Substitutions in a minibinder directed at a Catenulispora integrase

The starting design was a 93-residue minibinder that laid two helices against a Catenulispora integrase, whose sequence here may represent a single domain. All structures and outcomes below were computed with a structural model, and although plausible, none was verified by experiment.

Target sequence: MSAPGTGAPDTPPTGSTAADLIAFWDWAQATGQVRHDTGRANKLACHRILSTRPQWQSLDARALDPEALIDAFMMANTDVLAIGTIDNYASTFRKALGLFRDYLADPDGWTPLRPRHRKRPRRPIHGAERTPGHLQILLAEGRTAELIYPADLTSADAAAAIHTLRKVLPTLPGINATGETS

Starting design: SPLQTIELPFTAAGKSGIVTVRAPKSSDGEEIAQSLENWRPVFENLARKILLGIDPDDAKKKLKGVLSHLVKRFKLESIRLSVADYVFEVKGN

From the binder's first helix, Trp39 rested on target Asp71, Met74 and Met75, with Asn38, Val42 and Leu46 packing nearby, while Lys49 paired with target Asp79. From the second helix, Lys61 met target Ile83, Lys62 hydrogen-bonded to the backbone of target Thr78, and His69 and Arg73 engaged target Asp71. Each mutant was made from, and compared with, the best design so far, termed the baseline.

The first mutant changed valine 66 to alanine, and predicted affinity fell. On the second helix, valine had grazed target Met74 and Thr78, whereas alanine reached only Met74, suggesting that even this light packing was useful.

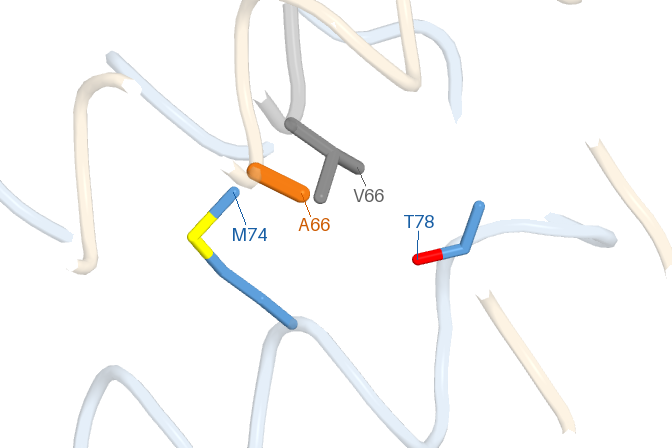
Valine 66 (gray) to alanine (orange), with target Met74 and Thr78 (blue). Throughout, dashed lines are the polar contacts of just the one model drawn; the text follows the consensus of the predictions, so the two can differ.

Changing asparagine 38 to methionine and leucine 46 to asparagine lowered predicted affinity. Met38 still lay against target Met75, but the polar Asn46 gave up leucine's contact with target Thr78. Binder Val42 and Lys62 also lost packing, and Lys49 its salt bridge.

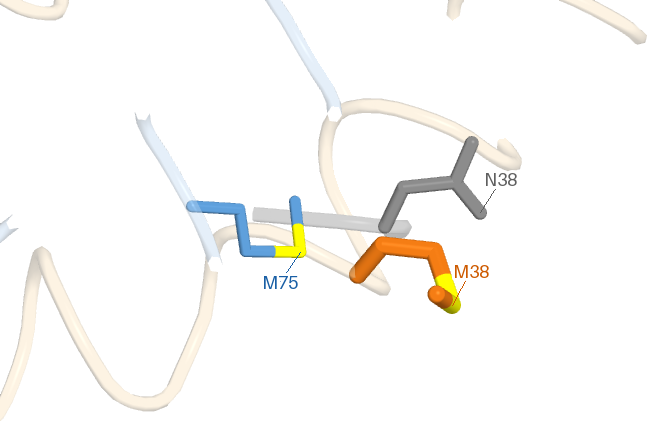
Asparagine 38 to methionine, beside target Met75.

With lysine 62 to arginine and arginine 73 to isoleucine, predicted affinity fell steeply. Arg62 added a hydrogen bond to the backbone of target Leu81, but the uncharged Ile73 could not keep the salt bridge to target Asp71. The binder shifted, and its Val42, Leu46 and Lys49 lost contacts.

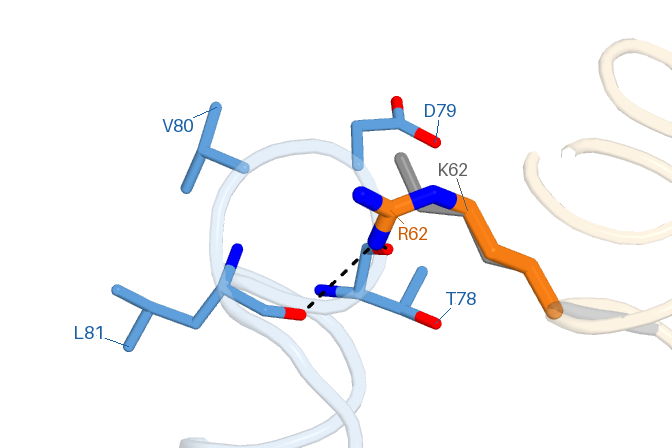
Lysine 62 to arginine near target Thr78, Asp79 and Leu81, with the old binder laid onto the new pose.

Arginine 40 to lysine, together with histidine 69 to arginine, raised predicted affinity, and both were carried forward. Position 40 made no lasting target contact in either form. His69 had hydrogen-bonded to target Asp71 and touched Met74. The longer, positively charged Arg69 formed salt bridges with target Glu67 and Asp71, bonded to the Glu67 backbone and lay against Ile70. This match to an acidic patch probably explained the gain, despite the nearby positive charge of target Arg94, although the substitution was not tested alone.

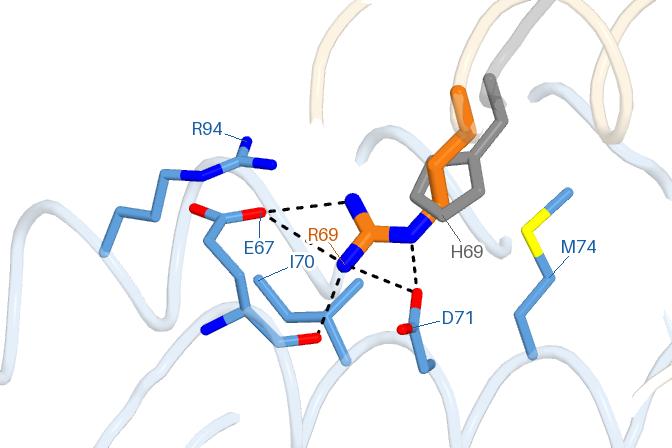
Histidine 69 to arginine, among target Glu67, Ile70, Asp71, Met74 and Arg94.

When glycine 65 was changed to alanine, predicted affinity rose, and Ala65 joined the baseline. Glycine had only brushed target Met74, whereas the new methyl group packed against target Ile83. Alanine also favors helical structure and may have steadied the second helix.

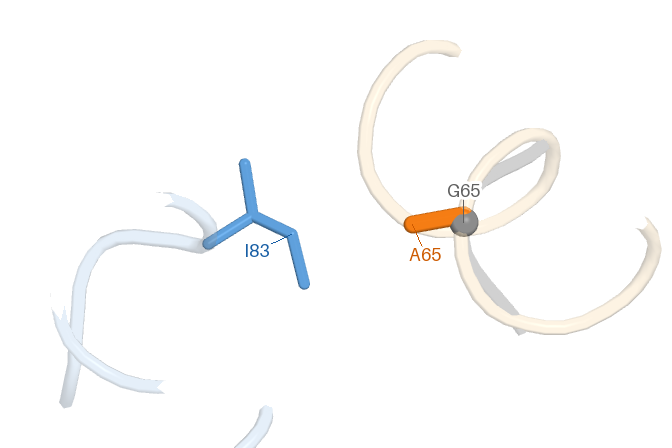
Glycine 65 to alanine, beside target Ile83.

Tryptophan 39 to histidine with lysine 62 to glutamine caused a large fall in predicted affinity, and the binder could no longer be placed reliably. Likely causes were the loss of the broad ring covering target Asp71, Met74 and Met75, or of the amine bonded to the target backbone at Thr78 and Leu81.

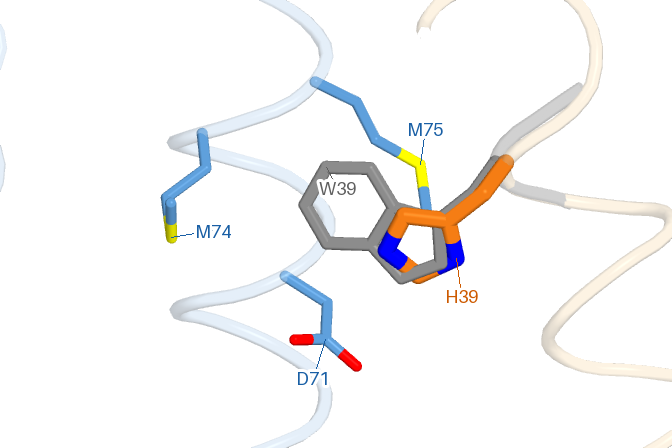
Tryptophan 39 to histidine, laid onto the earlier pose, with target Asp71, Met74 and Met75.

The next mutant combined lysine 62 to serine with arginine 69 to tryptophan, and predicted affinity dropped sharply. Again no dependable arrangement emerged. Serine was presumably too short to reach the target backbone as lysine had, and tryptophan offered no charge to target Glu67 and Asp71.

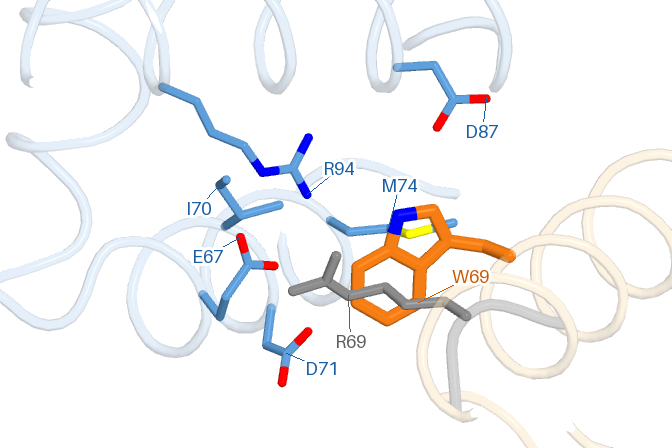
Arginine 69 to tryptophan, with target Glu67, Ile70, Asp71, Met74, Asp87 and Arg94.

Leucine 46 to lysine, lysine 61 to glutamate and arginine 69 to lysine together lowered predicted affinity greatly. Lys46 gained hydrogen bonds to target Thr78 and a salt bridge to Asp79, and Glu61 stayed on target Ile83. Of arginine's network, however, Lys69 kept only the bridge to target Asp71. The binder moved, and its Asn45 and Arg73 lost links to target Asp79 and Asp65, respectively.

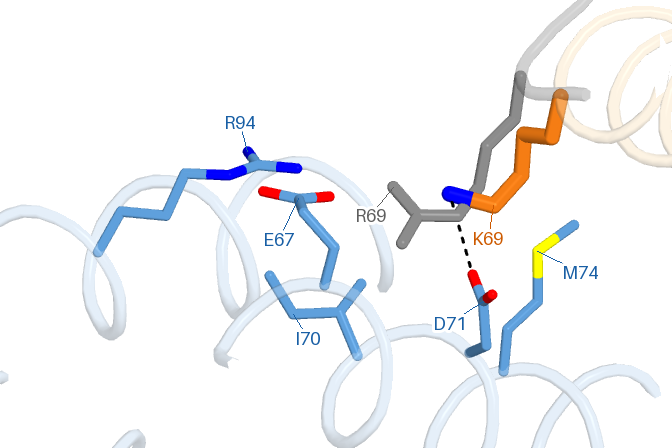
Arginine 69 to lysine, facing target Glu67, Ile70, Asp71, Met74 and Arg94.

On its own, lysine 49 to valine reduced predicted affinity. The short, neutral side chain could not pair with target Asp79, and binder Leu46 came away from target Thr78, so the salt bridge may have helped hold the first helix against this loop.

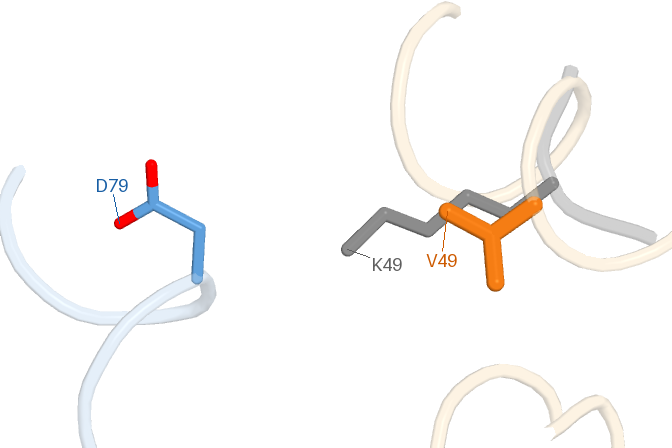
Lysine 49 to valine, opposite target Asp79.

Asparagine 45 to tryptophan, lysine 49 to arginine and arginine 73 to lysine left predicted affinity essentially unchanged, and the baseline stood. Trp45 traded a hydrogen bond with target Asp79 for packing on Thr78 and Asp79. Arg49 made no stable contact, and Lys73 kept target Asp71 but released Asp65 and Glu67. The new packing may have offset these polar losses.

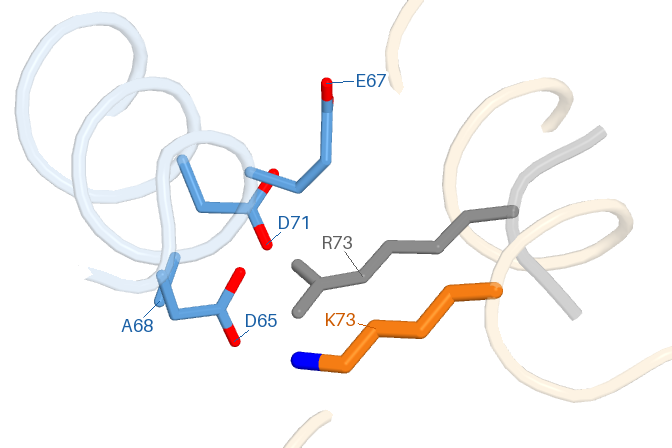
Arginine 73 to lysine, with target Asp65, Glu67, Ala68 and Asp71.

In a mutant carrying tryptophan 39 to phenylalanine, lysine 61 to isoleucine and arginine 69 to histidine, predicted affinity fell far below the baseline. Phe39 retained tryptophan's partners, but Ile61 left target Ile83, and His69 lacked the salt bridges to target Glu67 and Asp71. Binder Lys62 also lost its bond to target Leu81.

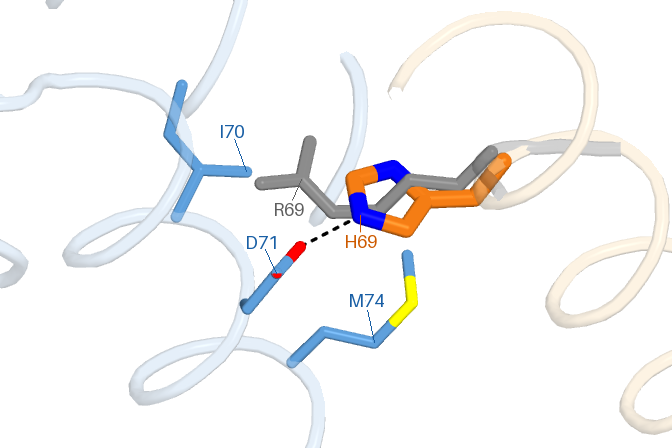
Arginine 69 to histidine near target Ile70, Asp71 and Met74, with the old binder laid onto the new pose.

Changing tryptophan 39 to leucine, arginine 69 to glycine and arginine 73 to valine sent predicted affinity steeply down, leaving the binder's position uncertain. Both positive charges facing the target's acidic patch had gone, along with the ring over its methionines, and glycine may also have loosened the helix.

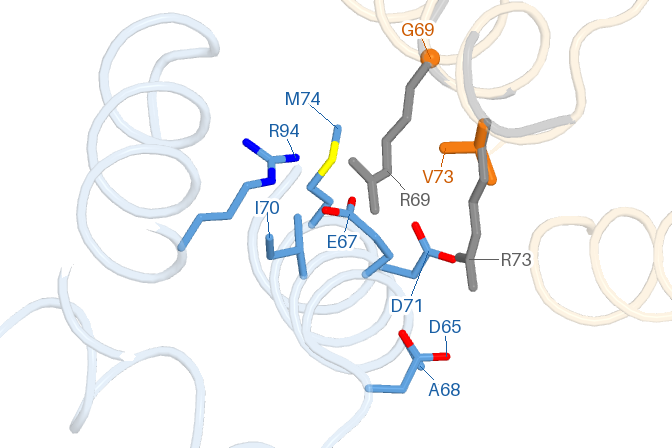
Arginine 69 to glycine and arginine 73 to valine, laid onto the earlier pose, near target Asp65, Glu67, Ile70 and Asp71.

Asparagine 38 to aspartate, leucine 46 to glutamate and phenylalanine 74 to tyrosine raised predicted affinity, and all three entered the baseline. Their own contacts did not explain this: Asp38 and Glu46 only skimmed target Met75 and Thr78, where their predecessors had packed, and binder position 74 still had no steady partner. Elsewhere, binder Asp58 settled against target Ala82 and hydrogen-bonded to the Ile83 backbone, perhaps outweighing the packing lost by binder Ala65 and Arg73.

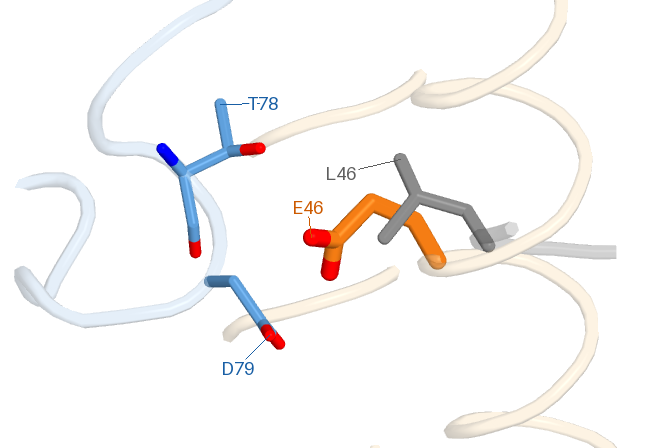
Leucine 46 to glutamate, beside target Thr78 and Asp79.

After glutamate 46 was shortened to aspartate, predicted affinity fell. The faint contacts with target Thr78 and Asp79 disappeared, and although binder Val42 reached Thr78, binder Asp58 left target Ala82. With charge unchanged, the difference may have lain in reach or in aspartate's weaker preference for helices.

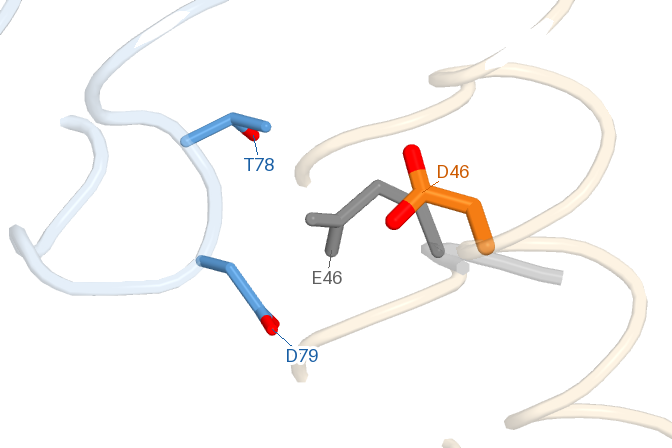
Glutamate 46 to aspartate, beside target Thr78 and Asp79.

Valine 42 to isoleucine with lysine 61 to histidine brought a large drop in predicted affinity. The two positions kept their respective target partners, Met75 and Ile83, so the cost seemed indirect. Binder Ala65 and Arg73 regained packing, but Asp58 lost its Ala82 contact and backbone bond, Lys62 lost its bond to target Leu81, and Glu46 approached the like-charged target Asp79.

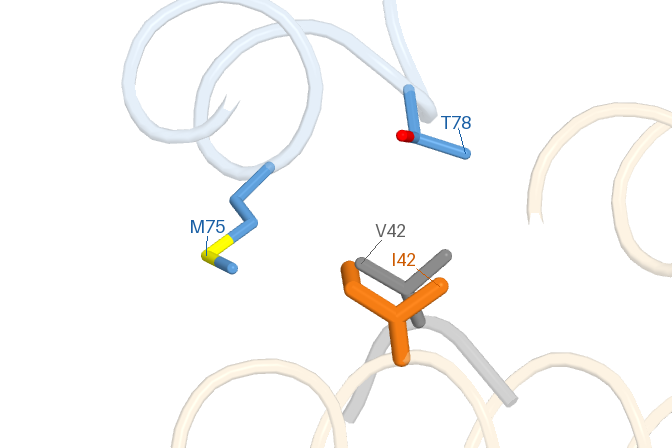
Valine 42 to isoleucine, with target Met75 and Thr78.

The substitution of glutamate 46 to tyrosine lowered predicted affinity sharply. Tyrosine packed against and hydrogen-bonded to target Thr78, which glutamate had hardly reached. Yet binder Asp58 lost its hold on target Ala82 and the Ile83 backbone, and binder Lys61 left Ile83, suggesting that a closer fit here came at the second helix's expense.

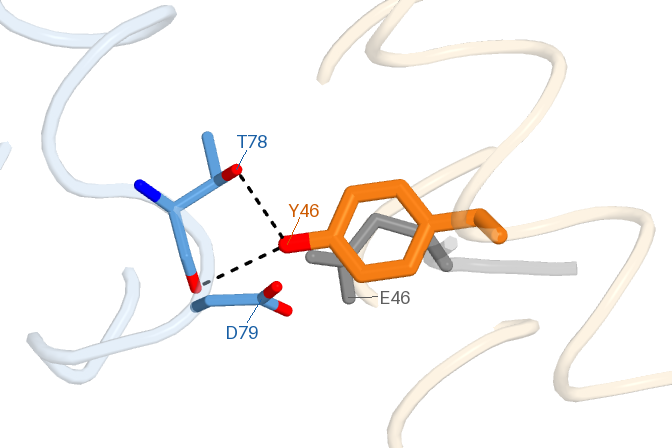
Glutamate 46 to tyrosine, beside target Thr78 and Asp79.

With lysine 61 changed to methionine, predicted affinity fell a long way. Although hydrophobic, methionine made only glancing contact with target Ile83, where lysine had packed. Binder Lys62 also left Ile83, Asp58 again lost its Ala82 contact and backbone bond, and Glu46 neared target Asp79. Lys61 may therefore have helped to seat its neighbors.

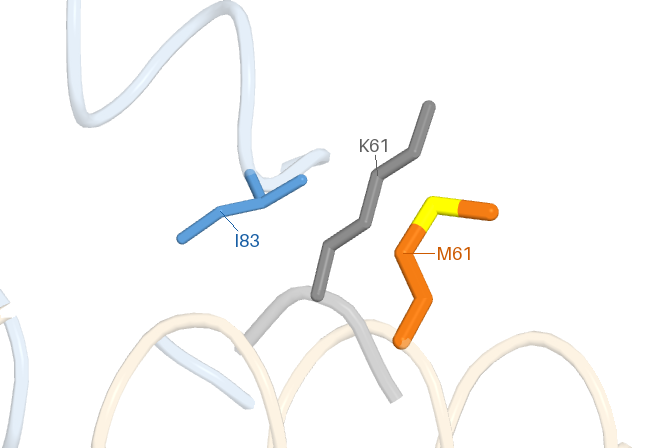
Lysine 61 to methionine, beside target Ile83.

The best design overall carried asparagine 38 to aspartate, arginine 40 to lysine, leucine 46 to glutamate, glycine 65 to alanine, histidine 69 to arginine and phenylalanine 74 to tyrosine. Its interface was modelled with confidence, and its predicted affinity stood far above that of the starting design.

Final design: SPLQTIELPFTAAGKSGIVTVRAPKSSDGEEIAQSLEDWKPVFENEARKILLGIDPDDAKKKLKAVLSRLVKRYKLESIRLSVADYVFEVKGN

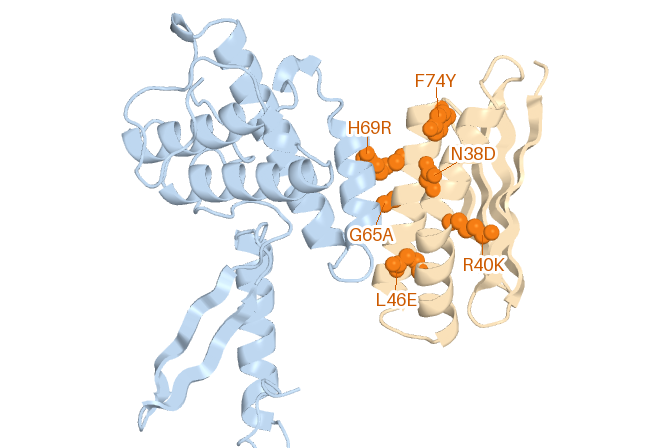
The final complex, with the target pale blue, the binder pale orange and side chains that differ from the start as orange spheres.

Against this target, the predictions favored positive charge facing the acidic residues: binder Arg69 spanning target Glu67 and Asp71, a basic residue at binder position 73, and binder Lys49 opposite target Asp79. They also favored keeping the large ring of binder Trp39 over target Met74 and Met75, although positions 39, 69 and 73 were never changed alone. Along the target stretch from Thr78 to Ile83, the preferred binder offered hydrogen bonds to the backbone from Asp58 and Lys62 and packing from Lys61, with alanine at 65, valine at 66 and a lightly touching glutamate at 46. The predictions disfavored removing the interface's positive charges, placing aspartate or tyrosine at 46, and gaining local contacts at the cost of drawing Asp58 away from the target.